Side-chain preferences of a minibinder against an abasic site processing protein

The surface covered by this binder, on the abasic site processing protein from Pseudomonadota, consisted mostly of loops, with exposed aromatic and aliphatic side chains bordered by lysines and arginines. All structures and binding outcomes described here were computed, not measured.

Target sequence: MCGRDTLFATWAQVRAFSQPLPVLTPEAEPEPTWNRAPTQRGWAIVAHEDGGEAHEMRWGLLPPWAKDTKLAYSTINARLESVAEKPAFRSAWKQRRALIPSTGYYEWMQLDAKTKQPHFIHLDGAPVMFYAGLWERRSDDADNELLTYSVITRAADQTVETVHDRMPLILPPTVFADWLHGTADEAMEIAQSVPSAPLVFHKVDRAVGNVRNHGPELIEPLVQ

Starting binder, 82 residues: NSPEELIDELFEFMEDMLEFYSGSKLLAKELKKVYDEFKNIVEGGKLKGYTKEEIAEVFRNLFKKFLDKYEDELLDYYYNIQ

Predicted complex (target, then binder):
């Protein structure tokens, strides 16, 4: 399960590492975060003309029939194995796929029955990576737009399985246009065929476990 | 796409929620009560002739008390299964 991550990239970095997909981005830089959690805001790149456009969204996809965001705790991740069939996700799977920029994520390795060790997991050789995601658009009671997203997950690859049994579905830039603009069948072929991302990880301080802790020190390698 | 299809989707979603919260005795028990109440409304024929939006509103109203009462437990459950 992916439930904690970071974004401290600039829009220039996001655009550079999404090439050749043209991505429209806001004038203001994203607010950097080293401890993003569900219910907080992230960024989702969605289909726009023949490219993508970045929008700020709440983490926790709100199904089409729902208005209360407390229903969205079970929808922060969408399992690839069932995403096309589940009622919360199947409409978004067909029509509202997204790319979720992230500079890395945390997972807790179970060391024994009572002890977990957080690790920071990130792309080797690039400052930003992109999760496969889903999004929904709602209007709240004040007629304000409410945008929400979910991160698609898969079974961990050989690298990540030493830390945790699930991982985000990470997409290479060569498939971004087809992921955003293609059919649901084409998106499933992409999701099932992408190569393992070159991920590396290191232990971090347990301080990251508290969602109220912030700052770049959270990703510093733990000294053995 | 029809009112009947939405009802089926809402039951399927509630079943997914019951599975998600199955690790909490409290949340599973209380969620099952909401499920059973919606089931009784449907089986009692009380949604006959309702539009999809009317059905969604009935669903949201049934959930409101549960969600408001257990807001902290719902969030805490999520953080404990990470």
């Amino acid at each position: 399960m992916c439930g904690r991550d970071t974004l401290f990239a600039t829009w220039a970095q996001v655009r550079a590492f999404s090439q050749p997909l043209p991505v429209l981005t806001p004038e203001a830089e994203p607010e950097p975060t080293w401890n993003r959690a569900p219910t907080q805001r992230g960024w989702a790149i969605v289909a726009h003309e023949d490219g993508g456009e970045a929008h700020e969204m709440r983490w926790g996809l709100l199904p089409p029939w729902a208005k209360d965001t407390k229903l969205a705790y079970s929808t922060i991740n969408a399992r690839l194995e069932s995403v096309a069939e589940k009622p919360a996700f199947r409409s978004a799977w067909k029509q509202r796929r997204a790319l979720i920029p992230s500079t890395g994520y945390y997972e807790w390795m179970q060391l024994d029955a009572k002890t977990k060790q957080p690790h920071f997991i990130h792309l080797d050789g690039a400052p930003v990576m992109f999760y496969a995601g889903l999004w929904e658009r709602r209007s709240d009671d004040a007629d304000n737009e409410l945008l929400t997203y979910s991160v698609i997950t898969r079974a961990a690859d050989q690298t990540v399985e030493t830390v945790h049994d699930r991982m985000p579905l990470i997409l290479p830039p060569t498939v971004f246009a087809d992921w955003l603009h293609g059919t649901a069948d084409e998106a499933m072929e992409i999701a099932q065929s992408v190569p393992s991302a070159p991920l590396v990880f290191h232990k971090v301080d347990r301080a990251v476990g508290n969602v109220r802790n912030h700052g770049p020190e959270l990703i510093e390698p733990l000294v053995q | 796409n029809s009112p009947e299809e939405l009802i089926d989707e809402l039951f399927e979603f509630m079943e997914d929620m019951l599975e998600f919260y199955s690790g909490s005795k409290l949340l599973a028990k209380e969620l099952k009560k909401v499920y059973d109440e919606f089931k009784n409304i449907v089986e009692g024929g009380k949604l006959k002739g309702y539009t999809k939006e009317e059905i969604a509103e009935v669903f949201r109203n049934l959930f409101k008390k549960f969600l408001d009462k257990y807001e902290d437990e719902l969030l805490d459950y999520y953080y404990n299964i990470q």

The binder's first helix lay across target W65, K86, P87 and R90. Its third helix followed the target stretch from W65 to I76 and reached P38 and V211. Each mutant was built on the current lead, initially the starting design, and compared with it.

1. L67Y rendered the binder less potent in the prediction. On the third helix, leucine had rested against target D68, K70 and L71, whereas tyrosine kept only K70 and L71. Binder M17 also lost target L71. New polar contacts formed elsewhere, but the larger ring may have fitted this patch less well, and leucine stayed.

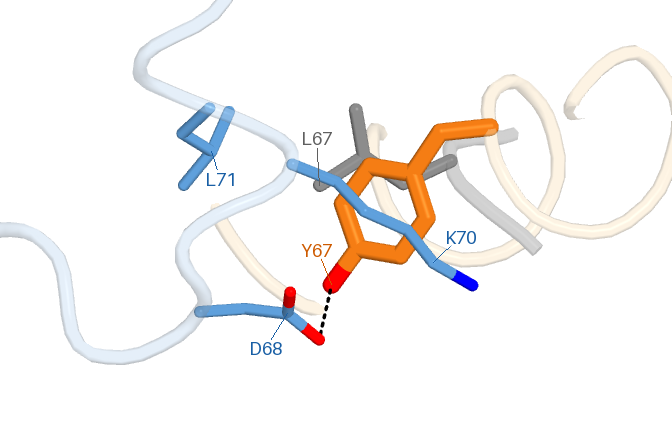
L67Y near target D68, K70 and L71, with the old side chain gray, the new one orange and target residues blue. Here and below, any dashes link polar atoms that lie close in one sampled model; some don't hold up in repeat predictions, and the text doesn't count them.

2. With F13Y, predicted binding suffered. This first-helix phenylalanine had touched target P63, W65 and A88. Tyrosine kept W65 but traded the others for contact with L71 and hydrogen bonds to the L71 backbone and S74. In this background the new bonds apparently did not repay the lost nonpolar contacts, and the change was dropped.

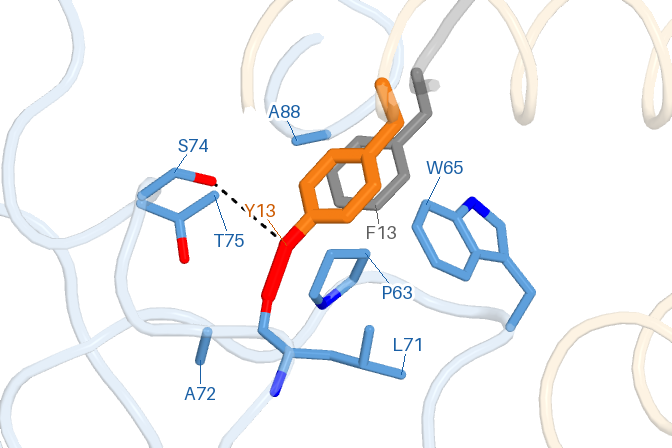
F13Y among target P63, W65, L71, S74 and A88.

3. The effect of E9D on modelled target engagement was a large improvement. Aspartate, on the first helix, kept glutamate's contact with target P87 and its salt bridge to R90, though it no longer lay against that arginine. Binder E12 meanwhile switched its salt bridge from target R90 to K86. The shorter acid plausibly let each carboxylate pair with its own positive partner. This mutant became the current lead.

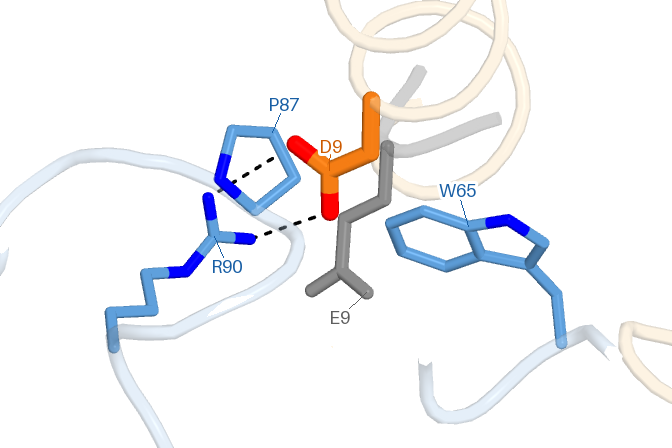
E9D beside target W65, P87 and R90.

4. Against the current lead, D9L was predicted to give a far poorer binder. Leucine touched target W65 as well as P87 but could not form the salt bridge to R90, and binder E12 swung back from target K86 to R90. Extra hydrophobic contact seemed a poor substitute for charge pairing, so aspartate was retained.

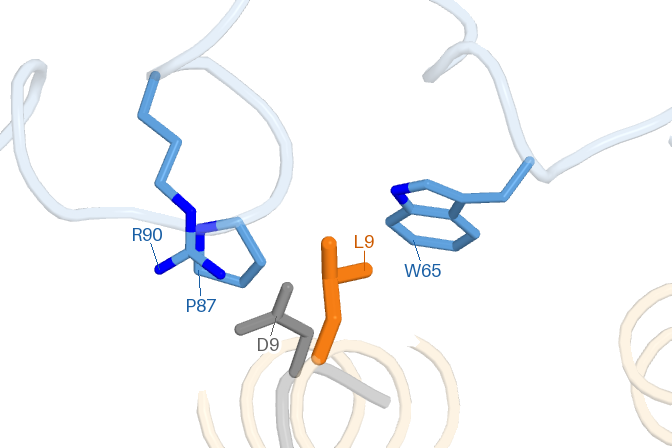
D9L with target W65, P87 and R90.

5. Y79V left the binder's predicted potency about the same. In the current lead, this tyrosine near the end of the third helix had touched target A37 and V211 and hydrogen-bonded to T39 and the P38 backbone. Valine kept only V211, suggesting that the ring and its hydrogen bonds brought little net benefit. The change was not carried forward.

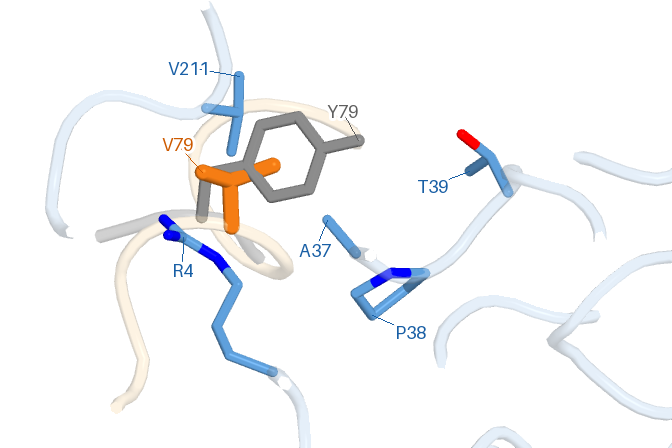
Y79V near target A37, P38, T39 and V211.

6. As for Y78F, computed binding improved. Tyrosine on the third helix had contacted target P38 and I76. Phenylalanine added M1 and Y73, and its backbone hydrogen-bonded to R4. Binder Y79 gained backbone hydrogen bonds with target R4 and V211, although binder Q82 lost its bond to target K116. Removing the hydroxyl probably helped this end settle into a largely nonpolar patch. The mutant became the current lead.

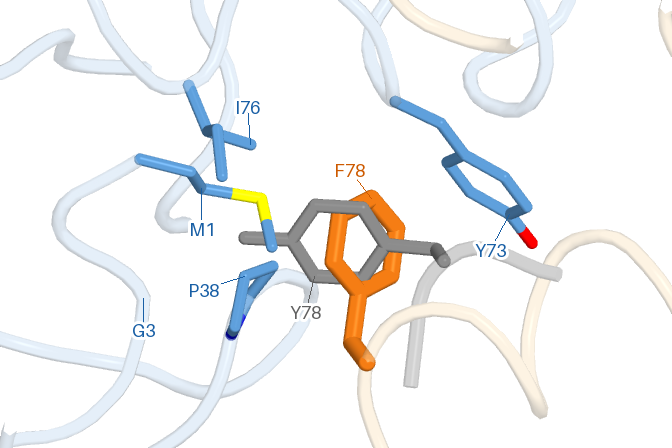
Y78F among target M1, P38, Y73 and I76.

7. Together, R60E and Q82Y reduced modelled target engagement. Arginine on the third helix had hydrogen-bonded to the backbone of target W65, while glutamate bonded to the backbones of K67 and D68 instead. At the binder's C-terminus, glutamine had only grazed the target, and tyrosine reached target M1, G3 and W108. Binder F78 lost target M1 and R4. This mutant alone could not assign the loss to either change, and neither was kept.

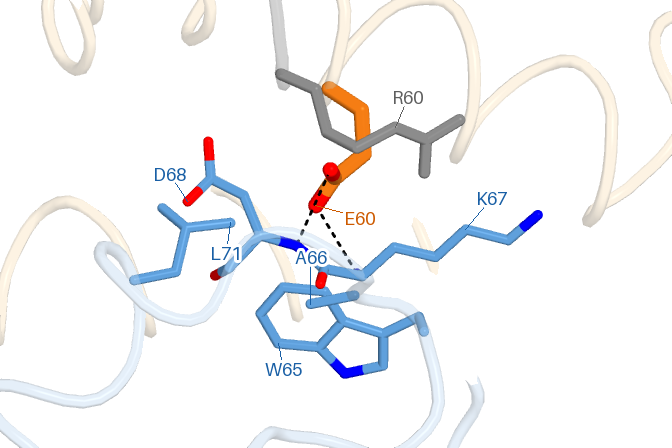
R60E beside target W65, A66, K67 and D68.

8. Compared with the current lead, R60K with F78E was predicted to make a far poorer binder. Lysine retained only target K67, losing A66 and the hydrogen bond to the W65 backbone. Glutamate at 78 gained a hydrogen bond to the backbone of target S74 but lost M1 and I76. Placing a charge in a nonpolar patch was probably costly, though the lysine may have contributed too. Both changes were discarded.

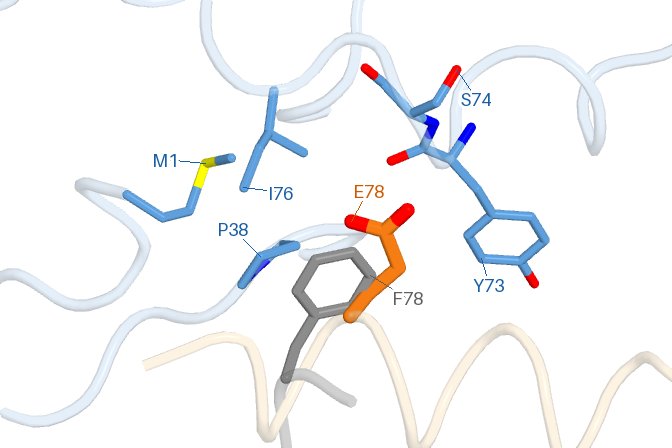
F78E among target M1, P38, Y73, S74 and I76.

9. F59M rendered the binder neither more nor less potent in the model. Methionine leaned on target W65 from the third helix, as phenylalanine had, so a flexible hydrophobic chain seemed able to stand in for the ring. The current lead kept phenylalanine.

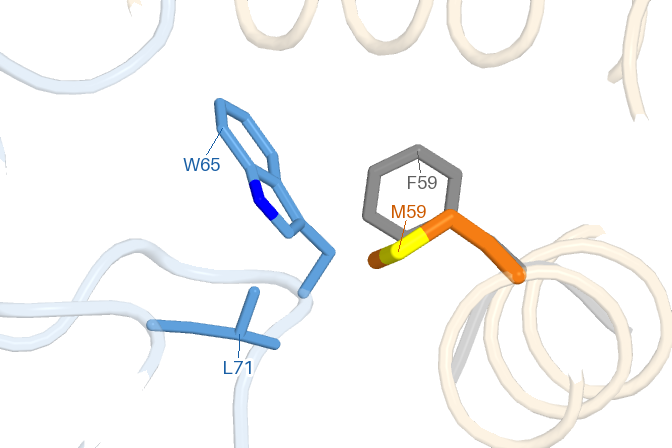
F59M near target W65 and L71.

10. With D9V, predicted binding suffered badly. Like leucine, valine touched target W65 and P87 but gave up the R90 salt bridge. Binder F59 and R60 also lost their interactions with target W65. Similar results from hydrophobic residues of different shapes pointed to the missing charge as the shared cause, and aspartate stayed.

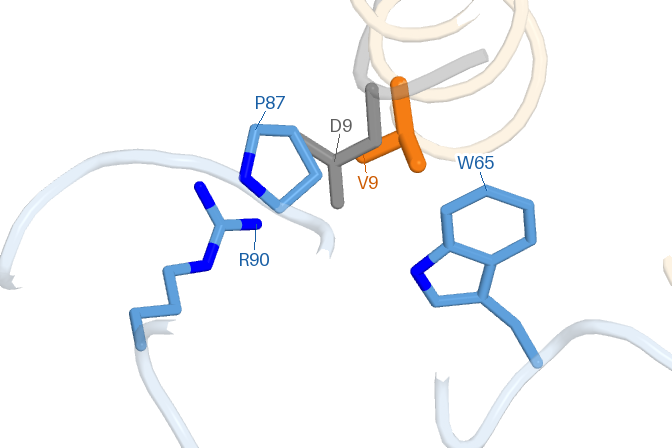
D9V beside target W65, P87 and R90.

11. The effect of R60E alone was reduced target engagement in the prediction. Glutamate removed the like-charge pairing with target K67, yet again exchanged the W65 backbone hydrogen bond for bonds to the K67 and D68 backbones. Farther along the helix, binder F78 and Y79 lost their backbone bonds to target R4. The change was thus unfavorable even without Q82Y, perhaps because it shifted how the helix sat, and it was dropped.

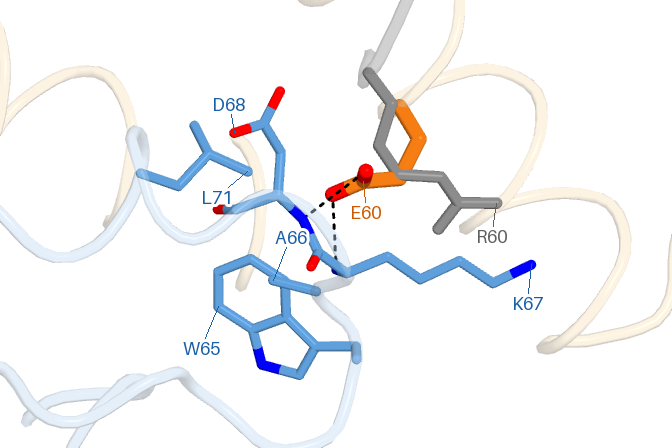
R60E with target W65, K67, D68 and L71.

12. Against the current lead, R60W was expected to leave a poorer binder. Tryptophan spread over target W65, A66, K67 and L71 but lacked arginine's hydrogen bond to the W65 backbone. Binder L10, F13 and M17 lost target W65, P63 and L71, respectively. Every replacement at position 60 had lost that hydrogen bond, suggesting that it helped seat the binder. Arginine remained.

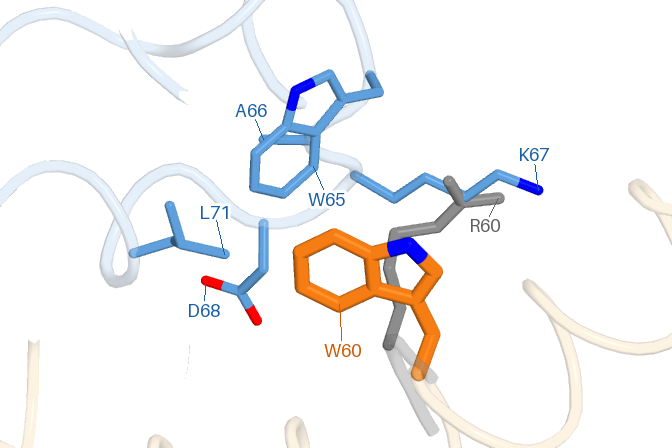
R60W against target W65, A66, K67 and L71.

13. F13Y, now on a lead carrying E9D and Y78F, left predicted potency about unchanged. Tyrosine again touched target L71 and hydrogen-bonded to its backbone, while binder M17 lost that residue. This time the ring kept phenylalanine's contacts with both target P63 and W65, which may explain why it was tolerated here but not earlier. Phenylalanine was retained.

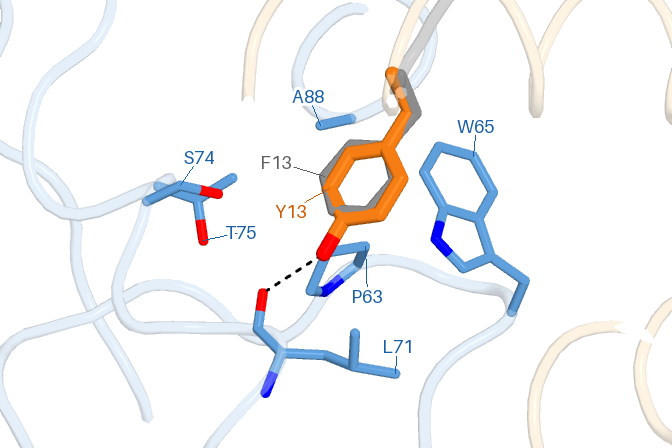
F13Y near target P63, W65 and L71.

14. With F78V and Y79I combined, computed binding improved. Valine kept target P38, Y73 and I76 but lost M1 and the backbone hydrogen bond to R4. Isoleucine kept target A37, V211 and its own backbone bond to R4, while losing hydrogen bonds to T39 and V211. Binder L75 and I81 picked up target T39 and M1, respectively. Smaller branched side chains may have let these neighbors approach, though neither change could be credited separately. Both entered the current lead.

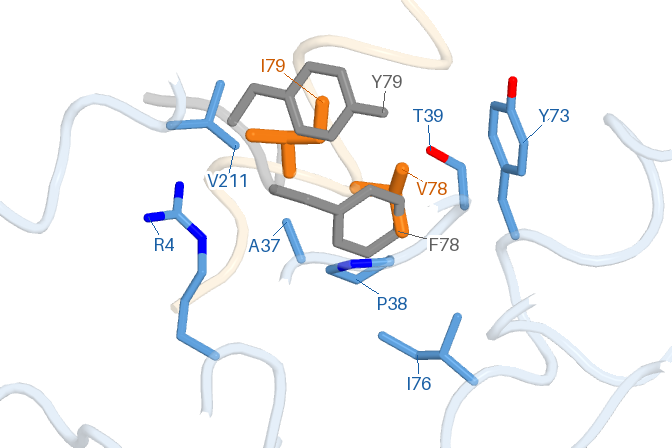
F78V and Y79I among target R4, A37, P38, Y73, I76 and V211.

15. L74D greatly reduced modelled target engagement. Leucine on the third helix had rested against target Y73, but the mutant could not be placed reliably on the target, so there were no new contacts to interpret. A short, charged side chain was presumably ill suited to covering that aromatic ring. The change was rejected.

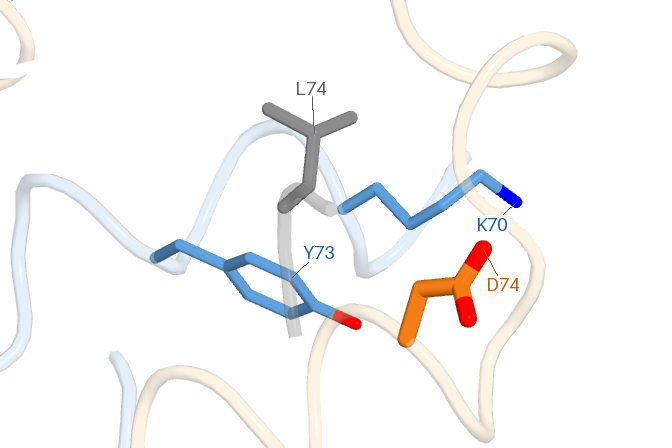
L74D laid onto the earlier design's pose, beside target K70 and Y73.

The best design overall carried E9D, Y78V and Y79I relative to the start. It had a confidently modelled interface and was predicted to bind far better than the starting design.

Final sequence: NSPEELIDDLFEFMEDMLEFYSGSKLLAKELKKVYDEFKNIVEGGKLKGYTKEEIAEVFRNLFKKFLDKYEDELLDYVINIQ

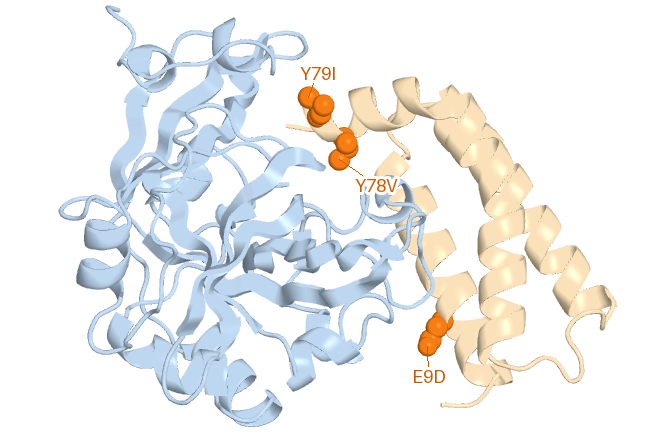
The whole final complex, with the target pale blue, the binder pale orange and side chains that differ from the start as orange spheres.

For this target, the predictions favored acids along the binder's first helix facing the basic edge of the site. Aspartate at position 9, paired with target R90, did far better than glutamate, leucine or valine, while binder E12 and D16 paired with target K86. Binder L10, F13 and F59 covered target W65. Methionine was tolerated at 59, whereas tyrosine at 13 was neutral at best.

On the third helix, the predictions favored arginine at 60, bonded to the backbone of target W65, over glutamate or tryptophan, despite the nearby target K67. They preferred leucine to tyrosine at 67, against target L71, and strongly preferred leucine to aspartate at 74, against target Y73. Binder positions 78 and 79 did best as a compact hydrophobic pair, valine and isoleucine, facing target P38, I76 and V211. The main things to avoid were removing the acid at 9, giving up the hydrogen bond made by arginine 60, and putting negative charge on the nonpolar face at 74 and probably 78.